# Mutating a minibinder against Electrophorus galectin

A methionine, with its flexible, hydrophobic side chain, sat in a loop near the amino terminus of the target, a galectin from Electrophorus. The site around it consisted mainly of strands from the two ends of the chain, and a 70-residue minibinder was modelled against it. All structures and outcomes here reflect how a structure prediction model saw the interface, and none was measured.

Target sequence: MNGVVVQNMSFKAGQTLTVKGVPSIDSTNFAINVGNSSEDLALHINPRFDAHGDQQAVVCNSFQGGNWCQEHREGGFPFKQGEDFKIQITFNSEEFRIILPDGSEIHFPNRTGGKKYKYMHFEGEARIYSIEIK

Starting binder: MRYRVTIDEAAEGSRYRVRVENLDDGPTIVFEVATPPGVEPLEIVTAIDDDEPLEVEYPGNTFVVEKVPQ

Predicted structure:
């Protein structure tokens, strides 16, 4: 589902955010964004099936003041078009810990050092059907 | 308090059913709304802050869930 924005859903350090969705059968990429606003994203998780010159890569970044920062690329690509996925995210002041569908982990720096984020939005060709903070 | 907010299509199309379950032994509220096309089923499970209502925005639609005084 493209363009869903959730505001005032408090995601605090130490909590776990669980996102469930399904990429479309012809998905090129999708993204999960967590931060303070559309222009201040602490975490951008972008699984790319075939987009931006990448094939089957998970690219993470942050977005500060209208600018993308240094990309992080790590691990494999446990996503398949048309198949349900679950991504789990937790963080502290130093890093996000992202658990991918196969149980593998990405460790991405919490560059802003925030302890609470209230803004999320979802992009690309995946239908997001469950968002849970525990 | 934690809530499960479910937005899905009502049985008779063109309407959506919104279910707000209080996960801490509070009441459950269910109501239906007519919405424009483009709203797809979504479940959100979260605490809702006392002073900031939860806001869910789809292209062309916004749903707001707020805690009301008891």
């Amino acid at each position: 589902m493209n363009g869903v924005v959730v505001q005032n859903m408090s995601f605090k350090a130490g909590q776990t955010l669980t996102v469930k969705g399904v990429p479309s059968i012809d998905s090129t990429n999708f993204a999960i964004n967590v931060g303070n606003s559309s222009e201040d994203l602490a975490l951008h998780i972008n699984p790319r099936f075939d987009a931006h010159g990448d094939q089957q890569a998970v690219v993470c970044n942050s977005f500060q003041g209208g600018n993308w920062c240094q990309e992080h690329r790590e691990g494999g690509f446990p996503f398949k078009q048309g198949e349900d996925f679950k991504i789990q995210i937790t963080f502290n002041s130093e890093e996000f810990r992202i658990i991918l569908p196969d149980g593998s982990e990405i460790h991405f720096p919490n560059r802003t050092g925030g302890k609470k984020y209230k803004y999320m939005h979802f992009e690309g060709e995946a239908r997001i059907y469950s968002i849970e903070i525990k | 308090m934690r809530y499960r907010v479910t937005i899905d299509e009502a049985a008779e199309g063109s309407r959506y059913r919104v279910r707000v379950e209080n996960l801490d032994d509070g009441p459950t509220i269910v109501f239906e709304v007519a919405t424009p096309p483009g709203v797809e089923p979504l479940e959100i499970v979260t605490a809702i802050d006392d002073d900031e209502p939860l806001e869910v925005e789809y292209p062309g639609n916004t749903f707001v869930v707020e805690k009301v005084p008891q």

Binder strand 4 paired through its backbone with the target's Tyr129, Ile131 and Ile133, while strand 5 paired with the target's Val5 and Gln7. That methionine, Met9, touched the binder's Ile44, Thr46 and Leu54. Every mutation below was in the binder, and each variant was compared with the working design, the best one up to that point.

## L42K

Leu42, in strand 4, packed against the target's Tyr129 and Ile131. With lysine there, predicted affinity fell, and the complex could not be modelled with confidence. A charged amine was probably a poor substitute for leucine against these hydrophobic neighbors.

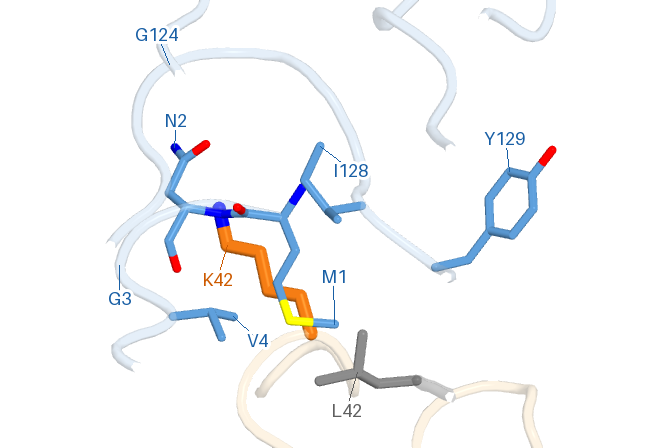
L42K overlaid on the earlier pose near the target's Val4, Ile128 and Tyr129, with the old side chain gray, the new one orange and target residues blue. These views use one predicted model apiece and draw its polar contacts as dashes; the text goes by what most predictions agree on, which may be fewer bonds.

## I44P, V45T and E55W

Ile44 lay against the target's Met9 and Ile131. Val45 paired with the backbone of target Ile131 and Ile133 and touched Glu132, while Glu55 paired with target Gln7. The modelled interface deteriorated, leaving no reliable pose. Proline lacks an amide hydrogen and tends to distort strands, which made I44P a plausible cause, although it was not tested alone.

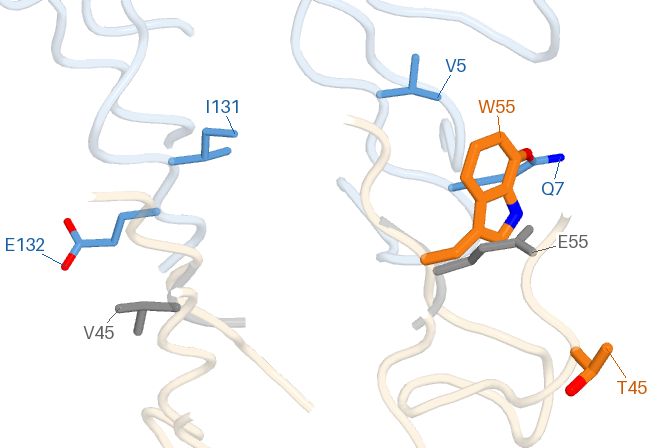
E55W and V45T with the target's Val5, Gln7, Ile131 and Glu132.

## E40Q and P53L

Both positions were in loops. Glu40 touched the target's Met1 and formed a salt bridge with its Arg127, and the backbone of Pro53 hydrogen-bonded to target Asn8. The pair was computed to be unfavorable, and the binder's placement became uncertain. Losing either the charge or the proline's rigidity could have been responsible.

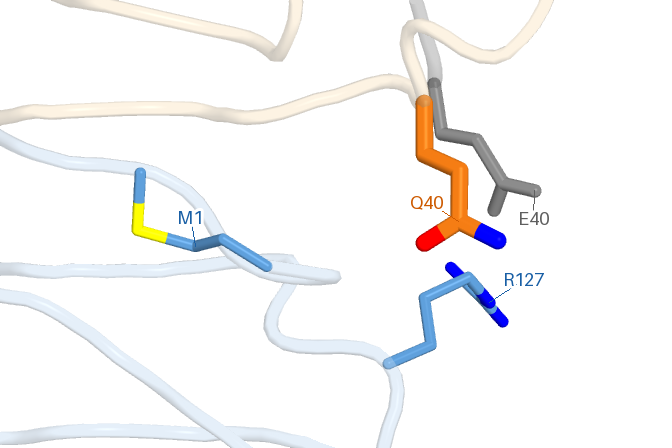
E40Q beside the target's Met1 and Arg127.

## A34P

Ala34, in strand 3, had no steady contact with the target. Predicted affinity rose with proline, and this variant became the working design. Pro34 made no steady contact either, so any benefit was presumably indirect, perhaps a stiffening of the backbone leading toward strand 4.

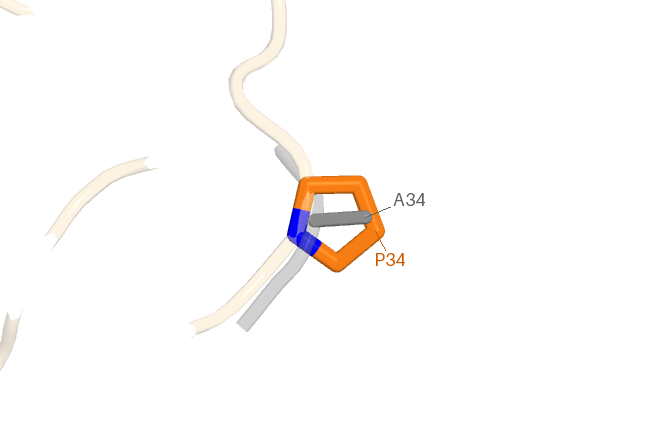
A34P, with no target residue close enough to draw.

## I7V and P37R

Neither Ile7 in strand 1 nor Pro37 in a loop touched the target consistently. Predicted affinity decreased when both were replaced. The new residues also stayed off the target, but binder Glu57 lost its packing on target Val5 and a hydrogen bond it made to target Gln7 in the working design.

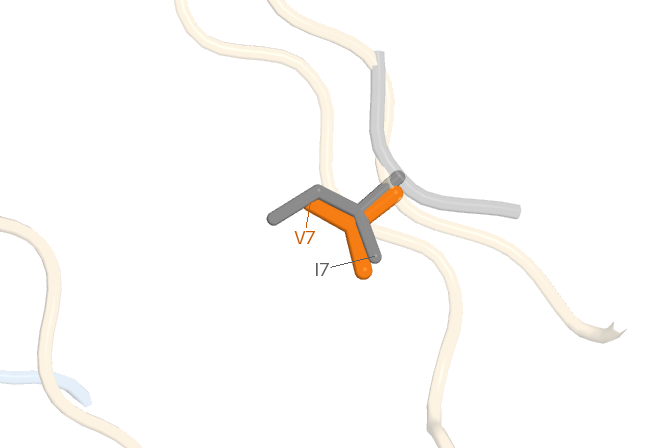
I7V, with no target residue within drawing range.

## I7V

The same trimming of Ile7, away from the interface, was next made alone. It too was computed to be unfavorable, so P37R was not needed to explain the previous result. Binder Glu57 again lost its hydrogen bond to target Gln7, while Glu40 regained a salt bridge to target Arg127 that the working design lacked. The missing methyl group may have loosened the binder's own packing.

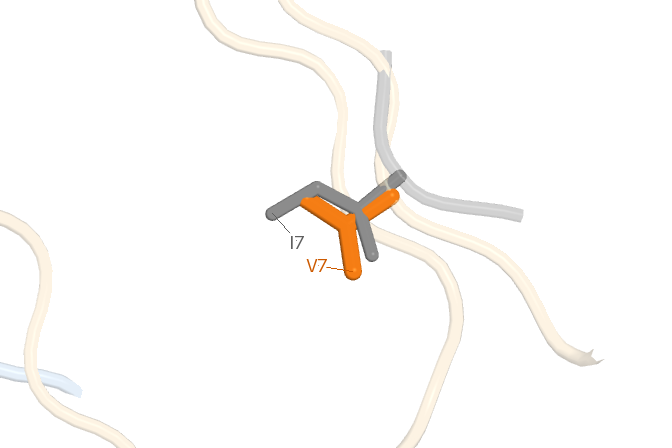
The single mutation I7V, with no target residue nearby.

## P36T and P59A

These two loop prolines had no steady target contacts. Replacing them left predicted affinity essentially unchanged, and the variant was not kept. Ala59 grazed the target's Asn2 and Gly3, and binder Leu42 shifted its packing from target Ile131 to Val4. The contacts of Ile44 with target Met9 and of the Glu57 side chain with target Gln7 disappeared.

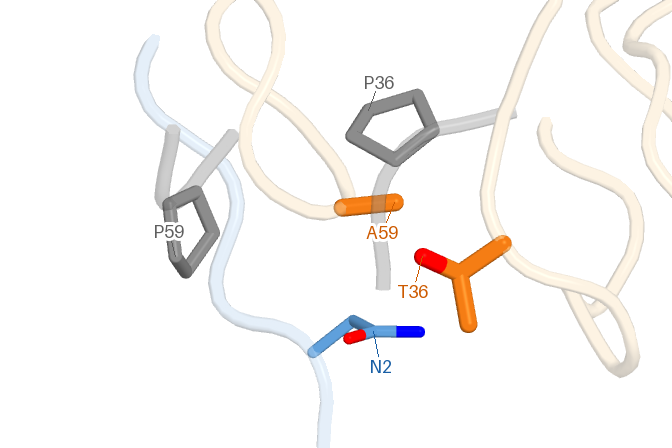
P59A and P36T with the target's Asn2, the old binder overlaid on the new pose.

## T46A

Thr46, in strand 4, rested against the target's Met9. Predicted affinity fell sharply with alanine, and no trustworthy pose emerged. Threonine's branched side chain favors strands and offers more surface for packing, so alanine may have weakened both the strand and its fit against the methionine.

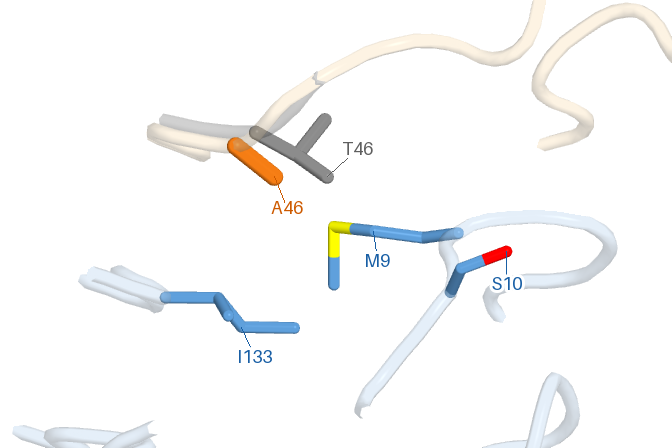
T46A with the target's Met9, Ser10 and Ile133.

## P41V, T46L and E57I

Pro41 only brushed target residues Arg127 to Tyr129, and Thr46 touched target Met9. Glu57 paired with and packed on target Val5, and hydrogen-bonded to target Gln7. The modelled interface deteriorated severely, with no dependable placement of the binder. A larger hydrophobic residue at position 46 did not help in this combination, but the other two mutations obscured its individual effect.

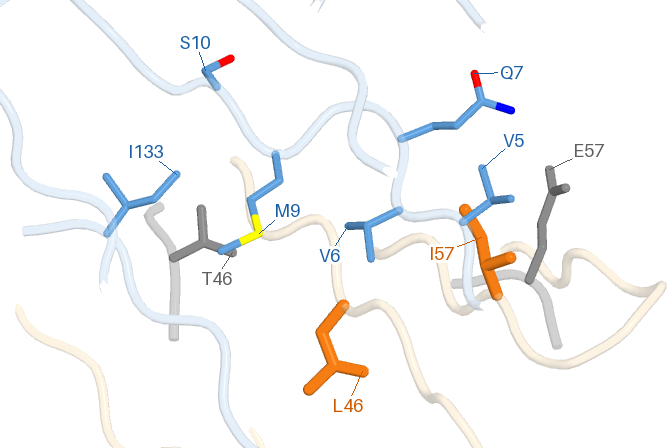
T46L and E57I overlaid on the earlier pose near the target's Val5, Gln7, Met9 and Ile133.

## I29V and P37R

Ile29 in strand 3, like Pro37, made no steady contact with the target. This pair lowered predicted affinity. Both positions remained off the interface, yet binder Glu57 lost its packing on target Val5 and its hydrogen bond to target Gln7, while Glu40 recovered the salt bridge to target Arg127. Another shortened isoleucine might have disturbed the fold, though I29V was not isolated.

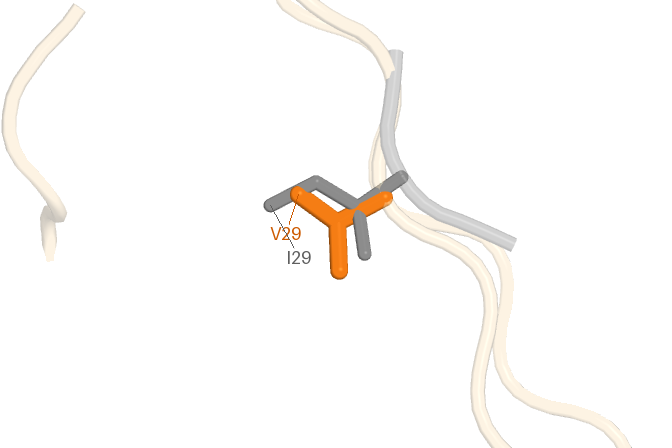
I29V, with no target residue near enough to show.

## E52S and E55T

Glu52 packed on the target's Asn8 and Lys118 and formed a salt bridge with the lysine. Glu55 paired with the backbone of target Gln7. Together the mutations were computed to be unfavorable. Thr55 preserved the pairing, but Ser52 reached only Asn8, and binder Ile44 lost contact with target Met9. Binder Asp49 took over the bridge to Lys118, which perhaps did not make up for the loss of the longer glutamate.

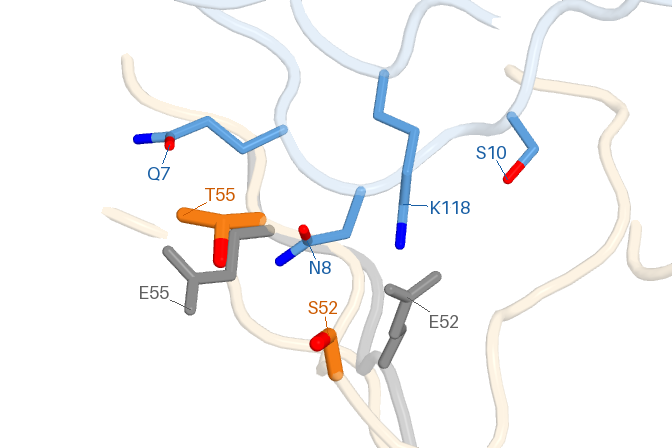
E55T and E52S with the target's Gln7, Asn8, Ser10 and Lys118.

## P37R, G38N and P59A

None of these three loop residues touched the target steadily. The modelled interface improved, and all three mutations joined A34P in the working design. Arg37, Asn38 and Ala59 each lightly touched target Asn2, and Ala59 also reached Gly3. Binder Leu42 moved from target Ile131 to Val4, while the Ile44 contact with target Met9 and the Glu57 hydrogen bond to target Gln7 were lost.

The same shifts had accompanied P36T and P59A without a gain, so they did not explain this one. A better loop fit near the target's amino terminus was possible. Only G38N was new here, but it could not be credited separately.

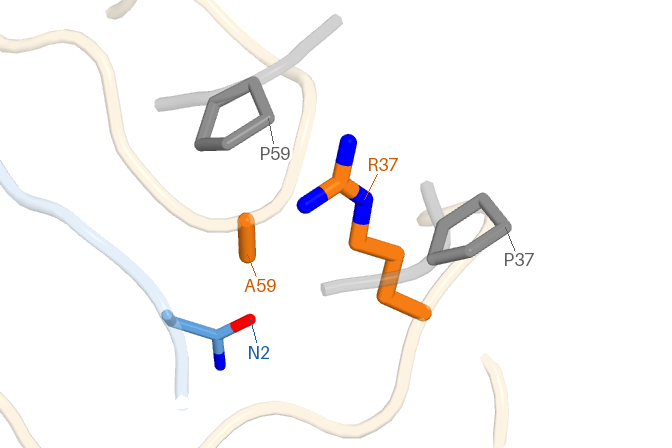
P59A and P37R near the target's Asn2, with the old binder overlaid on the new pose.

## E43D and A59V

Glu43 paired with the backbone of target Tyr129 and Ile131 and hydrogen-bonded to target Ser130. Ala59 skimmed target Asn2 and Gly3. Predicted affinity decreased steeply, and the pose was no longer reliable. Aspartate is shorter than glutamate and less suited to strands, so it may have compromised both kinds of bond, although valine could also have crowded the loop.

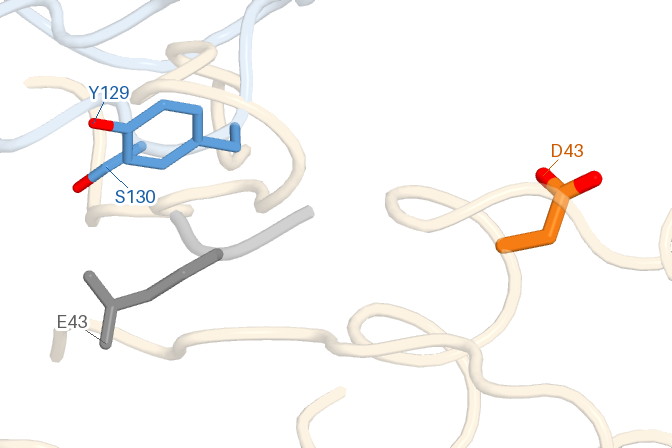
E43D overlaid on the earlier pose beside the target's Tyr129 and Ser130.

## L42V, E43Q and T46A

All three positions lay in strand 4. Leu42 now touched target Val4 and Tyr129, Glu43 bonded to target Tyr129, Ser130 and Ile131, and Thr46 met target Met9. The combination was computed to be strongly unfavorable and gave no convincing complex. T46A alone had already caused a large predicted loss, so little could be inferred about the other two.

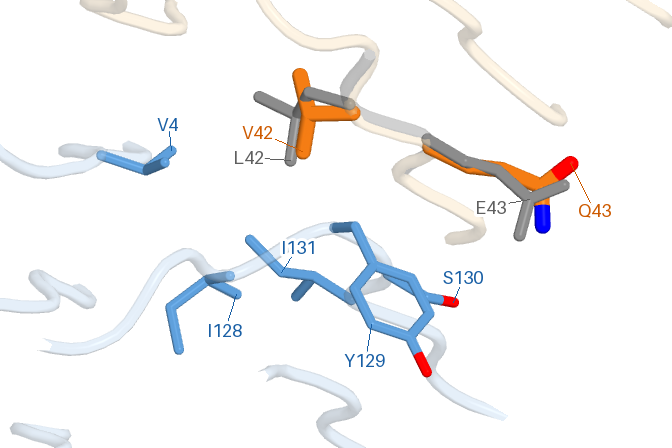
E43Q and L42V with the target's Val4, Tyr129, Ser130 and Ile131.

## R37L and L54Y

Arg37 had only a glancing contact with target Asn2, whereas Leu54 in strand 5 packed on target Met9. A large fall in predicted affinity followed, and the binder could not be placed confidently. Tyrosine may have been too bulky or polar for the space beside the methionine, though R37L could have contributed.

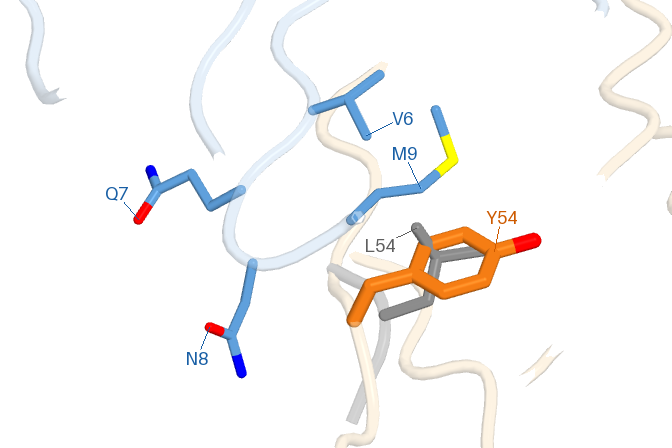
L54Y with the target's Val6, Gln7, Asn8 and Met9.

## D25G and D49E

Asp25 sat in a loop without steady target contact, and Asp49, in another loop, hydrogen-bonded to target Ser10. Predicted affinity increased, and both mutations were carried forward. Gly25 stayed off the target, while Glu49 gave up the hydrogen bond and just reached target Lys12.

Binder Leu42 regained its packing on target Ile131, as did Ile44 on target Met9. Binder Arg2 lost its salt bridge to target Glu132, and Glu52 no longer packed on target Lys118. The restored hydrophobic contacts may have outweighed these losses, but which mutation mattered was unresolved.

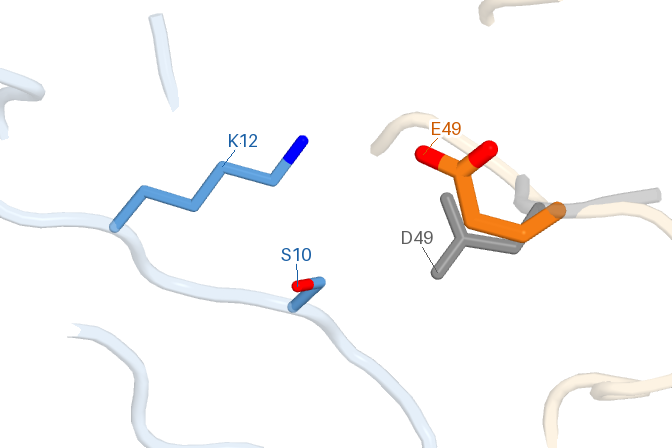
D49E with the target's Ser10 and Lys12.

## V45Y

Val45 paired with the backbone of target Ile131 and Ile133 and lay against target Glu132. With tyrosine, the modelled interface deteriorated markedly. Tyr45 kept those contacts, and binder Glu49 even gained a salt bridge to target Lys12. However, binder Arg2 lost its hydrogen bond to the backbone of target Ile133, and Glu43 lost its bond to target Ser130. The large ring probably displaced these neighboring side chains.

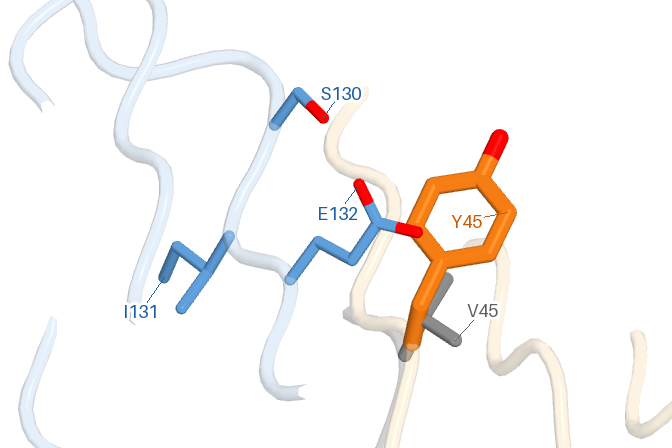
V45Y with the target's Ser130, Ile131 and Glu132.

## D8L and V68I

Asp8 in strand 1 and Val68 near the binder's carboxyl end had no steady target contacts. Predicted affinity nevertheless fell a long way. The new residues remained off the interface, and binder Arg2 recovered its salt bridge to target Glu132. Target Asn2 lost two contacts present in the working design, a hydrogen bond from the Asn38 backbone and packing from Tyr58. These small changes did not readily explain so large a drop.

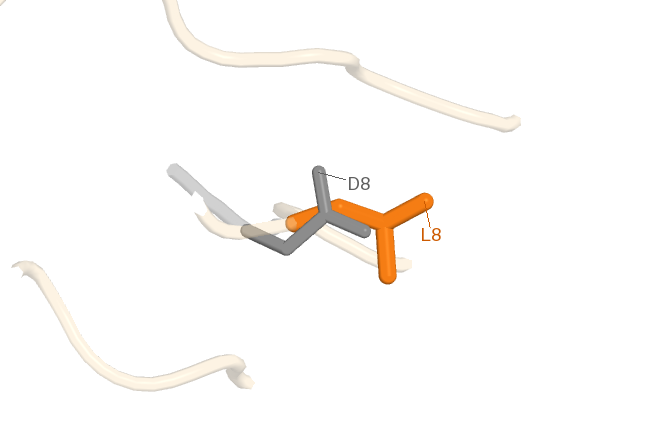
D8L, with no target residue close enough to include.

## N61T

Asn61, in strand 6, made no steady contact with the target. Predicted affinity held about level with threonine, and the mutation was not adopted. Thr61 was also clear of the target, consistent with a position that tolerated either small polar residue.

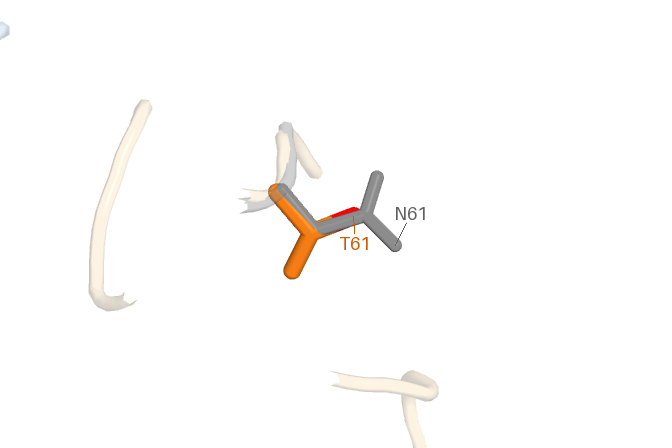
N61T, with no target residue in drawing range.

## The resulting design

The best design carried D25G, A34P, P37R, G38N, D49E and P59A. Its predicted affinity was far above that of the start, and its interface was modelled with confidence. Strands 4 and 5 kept their original sequences.

Final binder: MRYRVTIDEAAEGSRYRVRVENLDGGPTIVFEVPTPRNVEPLEIVTAIEDDEPLEVEYAGNTFVVEKVPQ

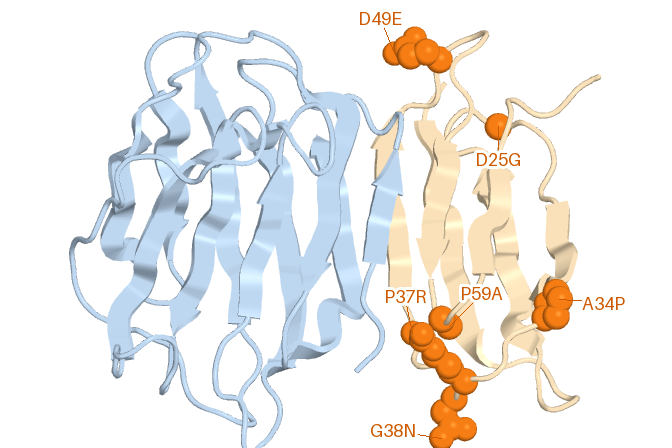
The whole final complex, with the target pale blue, the binder pale orange and side chains that differ from the start as orange spheres.

## What this target wants

The predictions favored a binder that paired one strand with target Tyr129, Ile131 and Ile133 and another with target Val5 and Gln7. They favored hydrophobic Leu42 against target Val4, Tyr129 and Ile131, with Ile44, Thr46 and Leu54 around target Met9. Compact Val45 suited the position beside target Glu132. The best design also kept Glu43 bonded to target Ser130, acidic Glu52 at target Lys118 and Arg2 at the backbone of target Ile133, while Asn38 and Tyr58 met target Asn2.

The clearest things to avoid, from single mutations, were lysine at binder position 42, tyrosine at 45, alanine at 46 and valine at 7. Combined mutations also cautioned against proline in a pairing strand and extra bulk beside target Met9. Added salt bridges did not ensure a better modelled interface. The predicted gains came from the binder's loops and from Pro34, with the two pairing strands left intact.